Scientist: The target is a trafficking protein particle complex subunit from Saccharomycetales.

Target sequence: MLYSIYITSRSGSLLYQKDFKTINSPITKQRSNDYLVIASTLHGVHAIASKLTPPDAVHNYQKAKTLANSNRTGLREIATSQFKIFMNQTVTGIKIIVFASPDMDETKFAPIYDKIYEHYCNYVLKNPFYQLDMPIRCQLFDTHLNSVVAGCNV

Starting binder sequence: GFRMKARIEYDPKGYKLIVDAKVTDDDDASGEKIKELVIKFPHDGTTEYEDFEDDEDVIRLIIGFLNSKELREILKAVKQ

Predicted complex (target, then binder):
Amino acid sequence: MLYSIYITSRSGSLLYQKDFKTINSPITKQRSNDYLVIASTLHGVHAIASKLTPPDAVHNYQKAKTLANSNRTGLREIATSQFKIFMNQTVTGIKIIVFASPDMDETKFAPIYDKIYEHYCNYVLKNPFYQLDMPIRCQLFDTHLNSVVAGCNV
Amino acid sequence: GFRMKARIEYDPKGYKLIVDAKVTDDDDASGEKIKELVIKFPHDGTTEYEDFEDDEDVIRLIIGFLNSKELREILKAVKQ
Repeated sequence: MLYSIYITSRSGSLLYQKDFKTINSPITKQRSNDYLVIASTLHGVHAIASKLTPPDAVHNYQKAKTLANSNRTGLREIATSQFKIFMNQTVTGIKIIVFASPDMDETKFAPIYDKIYEHYCNYVLKNPFYQLDMPIRCQLFDTHLNSVVAGCNV
Repeated sequence: GFRMKARIEYDPKGYKLIVDAKVTDDDDASGEKIKELVIKFPHDGTTEYEDFEDDEDVIRLIIGFLNSKELREILKAVKQ
């Protein structure tokens, strides 16, 4: 089951946030502030997790960046008994971060991520009114994202 | 207190860093706090990682975030 998504800019600004299970309470200023805190902390966690990287992996990450396929560099997953966090950094430096149930594995998640990234490219990046690194307010992205998640959370 | 063990599990699709962090019993009567995590980095299938660089402060910060009030409140709401 997918719980929520955060999309952050290269600098860690929150570009998009959505909770996939509808809650019968309206979004408040406090809850909006909590999402910003979580997004900025996720950015910091991704950055500080590099200190845990084995030395041989540092060399391989540098080689991968040189080869221009960096979508899978850095921290990819944090798994706990209560939830998982999938993190995917794109070549442009944004991060697509998905919270999920502990039983979600990479084999199930990978095709879901590919669809989310495809919709981001098609409905956000190809939108002529969207400026890079601005908040995402694209109705077609919302609609297609909801369809992907509904198919996974049945 | 806070006790920590860390290990690396090799996975053919990538590697996992597994941290067995034990929160002191006095701090978690509910059993709701996260005490163990797995951290995963990319692996190209050709490189074997022989060493782990243990950084307790980094791991403590990550566990602290995962147990934060802001995250727990939001995750309780979306998991219902």

All structures and binding outcomes here are computed, not measured.

What happens when the binder takes E36R, L37A and P42R? Its Glu36 and Leu37 only graze the target around Ala79, while Pro42 rests against target Tyr61, Thr73, Gly74 and Arg76.

Colleague: Predicted affinity decreases sharply, and no reliable bound arrangement emerges. One possibility is that an arginine at binder position 42 is repelled by target Arg76.

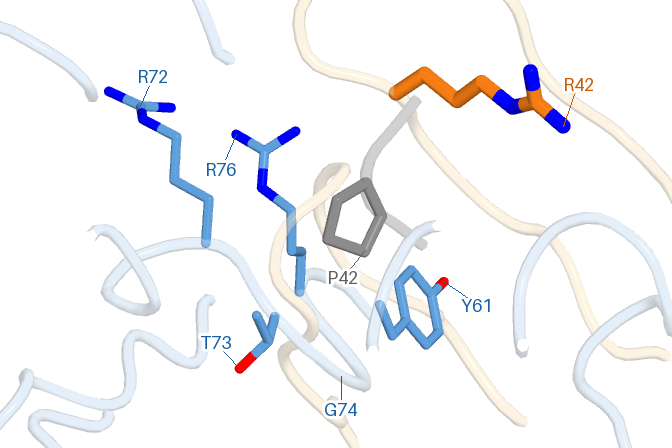
P42R overlaid on the starting pose near target Tyr61, Thr73 and Arg76, with the old side chain gray, the new one orange and target residues blue. Throughout, dashed lines are the polar contacts of just the one model drawn; the description keeps to bonds found in a majority of the models.

Scientist: What about D51V, I59Y and K79V? Binder Asp51 skims target Pro54, and Ile59 meets target Leu52. Binder Lys79 lies against target Tyr3 and hydrogen-bonds to the Gln82 backbone.

Colleague: This mutant is predicted to diminish binding greatly, and its placement is uncertain. Valine cannot make lysine's side-chain hydrogen bond, and tyrosine may crowd target Leu52.

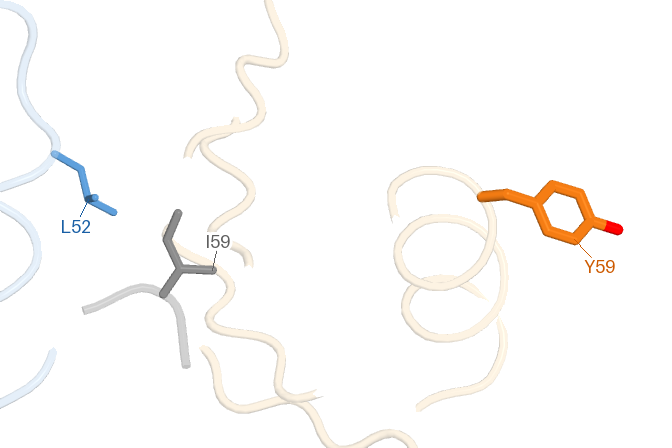
I59Y overlaid on the starting pose beside target Leu52.

Scientist: And L37Y, L66K and K79E? Besides binder Leu37 and Lys79, that changes Leu66, which contacts target Ile78 and Phe83.

Colleague: Predicted affinity decreases steeply, without a convincing docking. Lysine at 66 would bring charge into a hydrophobic patch, and glutamate at 79 cannot donate a hydrogen bond. Either could hurt.

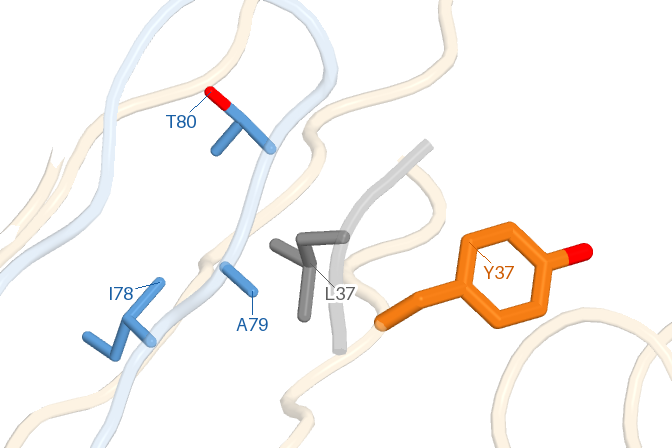
L37Y overlaid on the starting pose near target Ile78, Ala79 and Thr80.

Scientist: Take I34V, F41I and T47G. Binder Ile34 touches target Thr80 and Phe83, Phe41 sits against target Ala49, Gly74 and Leu75, and Thr47 hydrogen-bonds to target Asn60.

Colleague: There is a large decrease in predicted affinity, and the binder finds no clear position. All three side chains shrink, which probably leaves gaps, and glycine lacks threonine's hydroxyl.

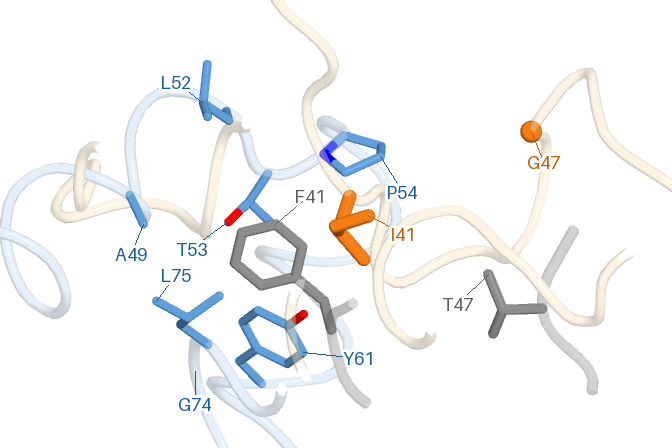
F41I and T47G overlaid on the starting pose near target Ala49, Pro54, Gly74 and Leu75.

Scientist: Suppose F41I comes with T47V and V78L. Val78, on the binder's second helix, contacts target Tyr3 and Asp19.

Colleague: That is predicted to diminish binding severely, with no dependable complex. Both F41I mutants also lose the hydroxyl at 47, so the aromatic ring, the hydrogen bond or both could matter.

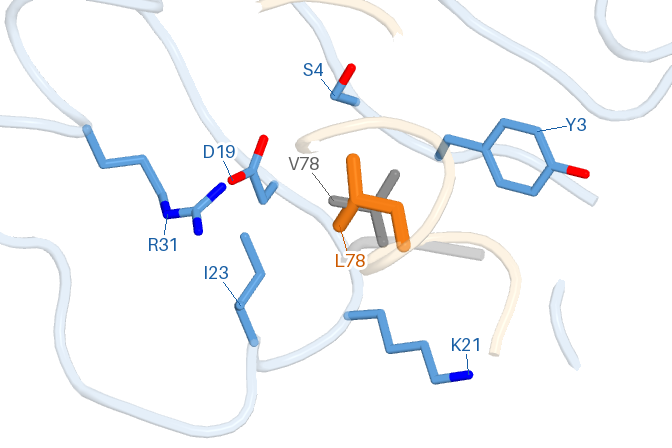
V78L near target Tyr3, Asp19, Lys21 and Ile23.

Scientist: How do K13S, V38K and I39S fare? Binder Lys13 brushes target Arg76, Val38 pairs backbone to backbone with target Ala79, and Ile39 lightly touches target Leu52, Leu75 and Glu77.

Colleague: Predicted affinity decreases greatly, and the binding geometry is unresolved. Valine and isoleucine favor strands, so replacing both may loosen the binder strand that pairs with the target's.

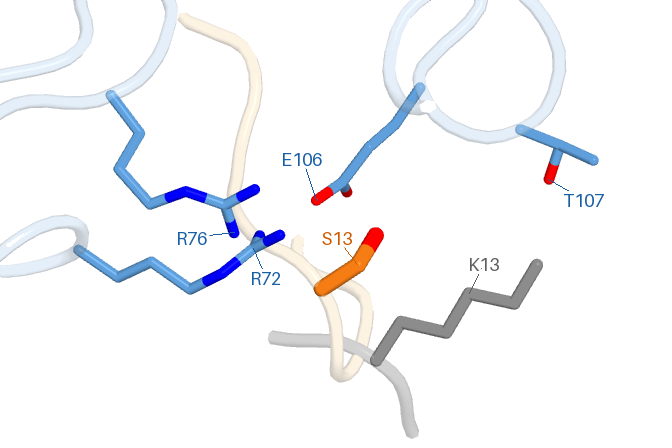
K13S overlaid on the starting pose near target Arg72, Arg76 and Glu106.

Scientist: What of L37D, E53A and K79M? Binder Glu53 is just within reach of target Lys51 and Leu52, Leu37 grazes target Ile78, and Lys79 bonds to target Gln82.

Colleague: Predicted affinity decreases, less drastically, though again without a trustworthy pose. Aspartate suits strands poorly, and methionine keeps lysine's length but lacks its hydrogen-bonding amine. Both are plausible costs.

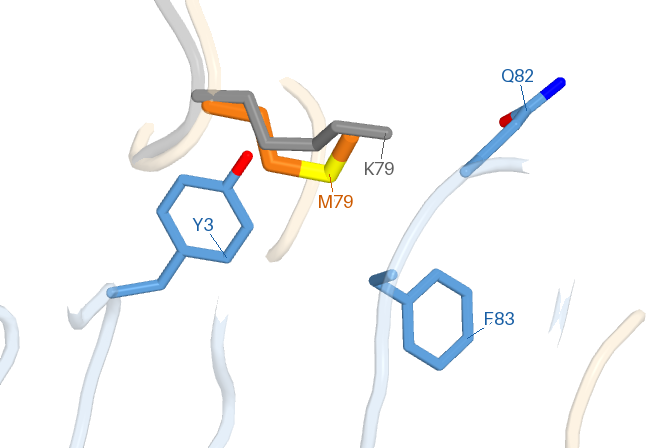
K79M near target Tyr3, Gln82 and Phe83.

Scientist: Consider V38T, E48P and V78L. Binder Val38 pairs with target Ala79, loop residue Glu48 skims target Asp56, and Val78 meets target Tyr3 and Asp19.

Colleague: These are predicted to boost binding, and the mutant becomes the best design so far. Binder Thr38, branched like valine, keeps the backbone pairing, and Pro48 still only skims the target. Leu78 extends to target Lys21 and Ile23, although binder Ile74 loses target Asp34 and Ile38. The longer reach may help, as may removing an acid near target Asp56. V78L also appeared in a much poorer mutant, so it guarantees nothing.

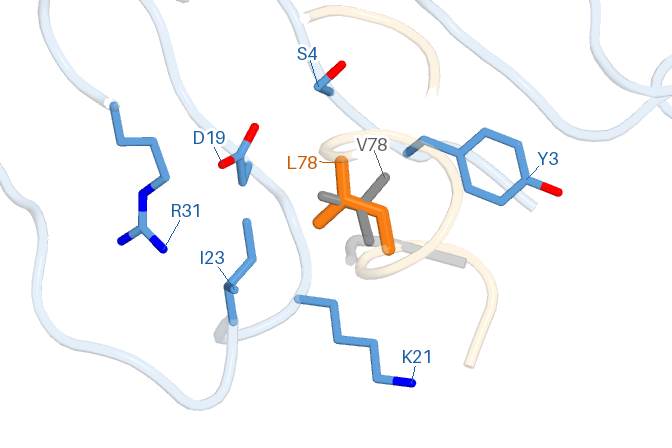
V78L among target Tyr3, Asp19, Lys21 and Ile23.

Scientist: With those three carried forward, what do E36M, L75A and K79Q do? Binder Glu36 grazes target Ala79 and Thr80, Leu75 lies on target Phe83 and Phe99, and Lys79 retains its contacts.

Colleague: They bring a steep decrease in predicted affinity and no settled binding mode. Alanine is probably too small to cover the two target rings, and glutamine may not reproduce lysine's reach.

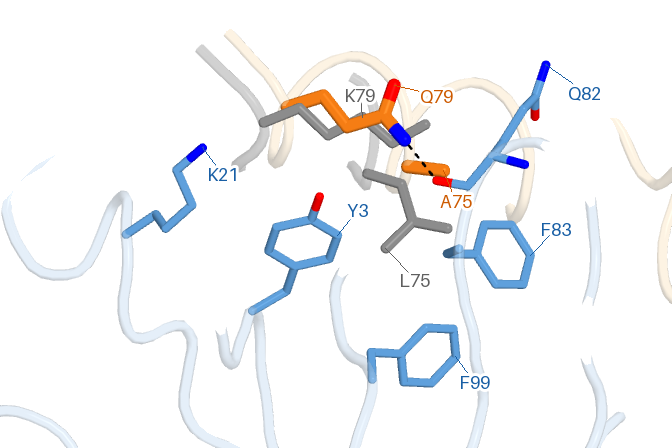
L75A and K79Q near target Tyr3, Gln82, Phe83 and Phe99.

Scientist: And L66M, L71V and L75F? Binder Leu66 contacts target Ile78 and Phe83, Leu71 target Ile38 and Phe99, and Leu75 both phenylalanines.

Colleague: The combination is predicted to diminish binding markedly. Binder Met66 adds target Ile85, but Val71 trades target Phe99 for Phe83, and Phe75 trades it for Tyr3. Binder Tyr49 and Leu61 also lose contacts. With both residues off target Phe99, I infer that shape matters here as well as hydrophobicity.

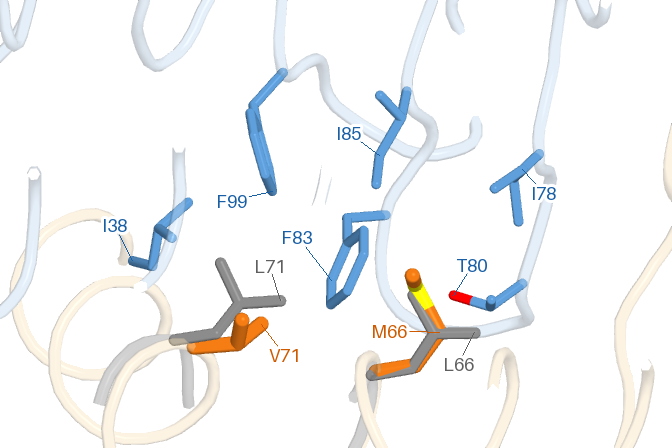
L66M and L71V near target Ile38, Ile78, Phe83, Ile85 and Phe99.

Scientist: What about I34V, I39V and D55I? Binder Ile34 rests on target Thr80, Gln82 and Phe83. Ile39 and Asp55 both brush target Leu52.

Colleague: Predicted affinity decreases heavily, and no pose is convincing. Both I34V mutants fare badly, so the shorter side chain may underfill its site, but neither isolates it.

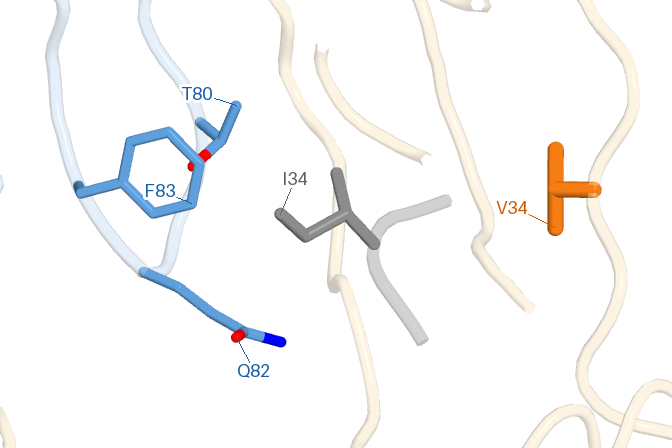
I34V overlaid on the earlier design's pose near target Thr80, Gln82 and Phe83.

Scientist: Take L37M, L71M and I74R. Binder Leu37 grazes target Ile78, Ala79 and Thr80, Leu71 contacts target Ile38 and Phe99, and Ile74 touches target Tyr35.

Colleague: Predicted affinity increases greatly, making this the best design so far. Binder Arg74 forms salt bridges with target Asp19 and Asp34 while lying against Ile23, Tyr35 and Ile38. Binder Met37 settles onto target Ile78, and Met71 keeps both of leucine's partners. Binder Glu70 also no longer has its charge close to target Asp34. Arginine seems well suited, with a long stem for packing and a positive tip for the acids, though the methionines may share the credit.

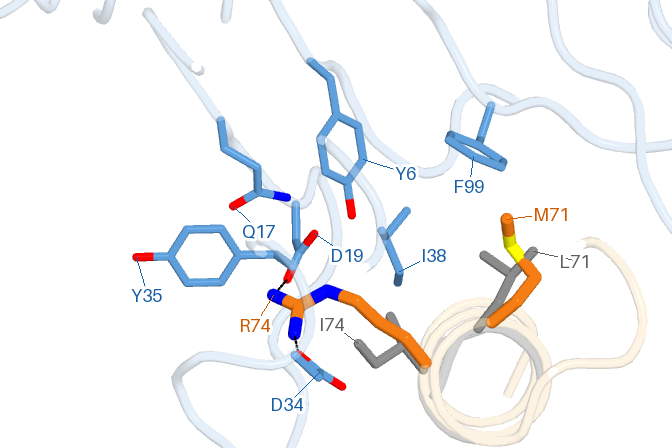
I74R and L71M near target Asp19, Asp34, Tyr35, Ile38 and Phe99.

Scientist: Building on that, how do D51E, E73R and K79L fare? Binder Asp51 has no lasting target contact, Glu73 skims target Ile27 and Arg31, and Lys79 still meets target Tyr3 and Gln82.

Colleague: They are predicted to diminish binding substantially. Binder Glu51 stays unengaged and Arg73 bridges to target Asp34, but Glu70 now sits near that acid again. Leu79 keeps target Tyr3 and loses the Gln82 hydrogen bond. That loss and the repulsion may outweigh the new bridge.

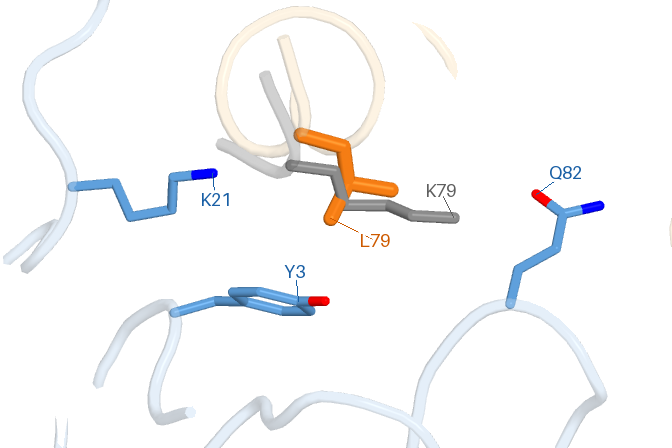
K79L near target Tyr3, Lys21 and Gln82.

Scientist: And L17M, K40F and V58F? Binder Leu17 touches target Thr53. Lys40 pairs through its backbone with target Arg76 and Glu77 and forms a salt bridge with Glu77. Val58 contacts target Ile48, Lys51 and Leu52.

Colleague: Here predicted affinity decreases. Binder Met17 has no stable partner, Phe40 keeps the backbone pairing but loses the salt bridge, and Phe58 swaps target Lys51 for Ala49. The lost charge pair is a likely cost, and the ring at 58 may disturb nearby packing.

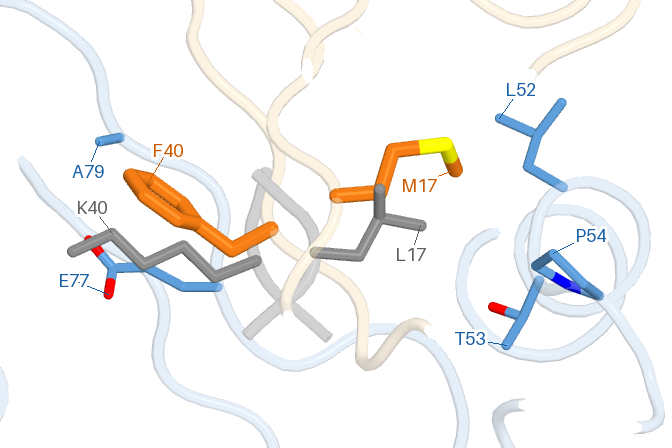
K40F and L17M near target Leu52, Thr53 and Glu77.

Scientist: What do G14N, Y15G and K79L do? Binder Gly14 and Tyr15 make no consistent target contact in this design, while Lys79 holds target Tyr3 and Gln82.

Colleague: A large decrease in predicted affinity follows, with the placement in doubt. Leucine again lacks lysine's amine, and moving a glycine from the loop into the strand may destabilize the binder's fold.

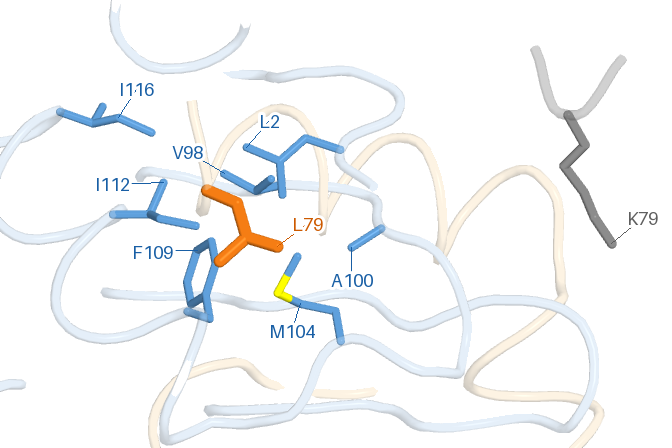
K79L overlaid on the earlier design's pose, with target residues including Val98, Met104 and Phe109.

Scientist: How about G14N, D51E and E73R together? Of the old binder residues, only Glu73 reaches the target, lightly, at Ile27 and Arg31.

Colleague: This is predicted to diminish binding strongly. Binder Asn14 and Glu51 remain unengaged, and Arg73 again bridges to target Asp34. Binder Lys16 loses its bridge to target Glu106, and Leu17 shifts from target Thr53 to Leu52. Since Lys79 is intact, D51E or E73R may have hurt the earlier mutant too. Arg73 might compete with binder Arg74, but the contacts don't settle the cause.

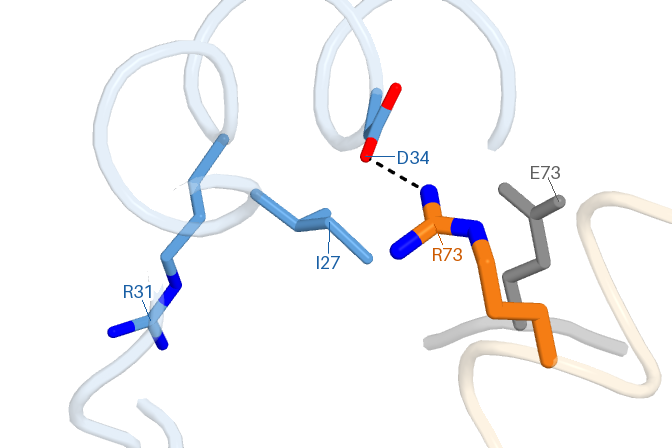
E73R near target Ile27, Arg31 and Asp34.

Scientist: Which design is best overall?

Colleague: The one carrying L37M, V38T, E48P, L71M, I74R and V78L. Its predicted affinity is far above the starting design's, and its interface is modelled with confidence.

Final binder sequence: GFRMKARIEYDPKGYKLIVDAKVTDDDDASGEKIKEMTIKFPHDGTTPYEDFEDDEDVIRLIIGFLNSKEMRERLKALKQ

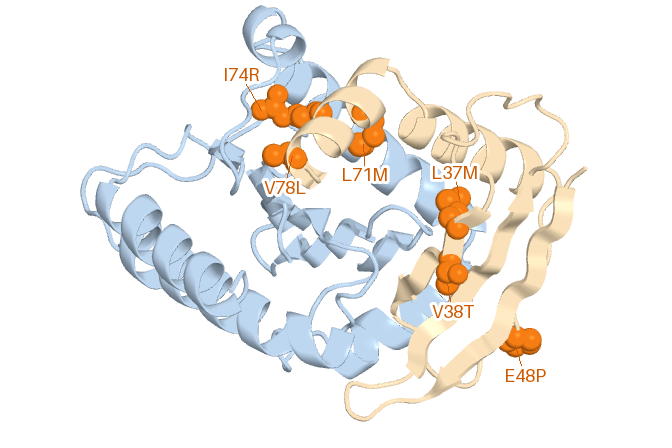
The final complex, with the target pale blue, the binder pale orange and side chains that differ from the start as orange spheres.

Scientist: So what does this target want from a binder?

Colleague: The predictions favor a binder strand paired with target Arg76, Glu77 and Ala79, with methionine at 37, threonine at 38, lysine at 40 for target Glu77, and phenylalanine and proline at 41 and 42. Hydrophobic binder residues 58, 59, 62 and 65 cover the target helix from Thr41 to Leu52. Binder Ile34, Leu66, Met71 and Leu75 cover the patch around target Phe83 and Phe99. Arginine at 74 serves target Asp19 and Asp34, leucine at 78 reaches target Ile23, and lysine at 79 bonds to the target's Gln82 backbone.

They disfavor shrinking or charging the hydrophobic anchors, putting poor strand formers in the pairing strand, replacing Lys79, and adding an arginine at 73. Every substitution comes with others, so these preferences remain inferences.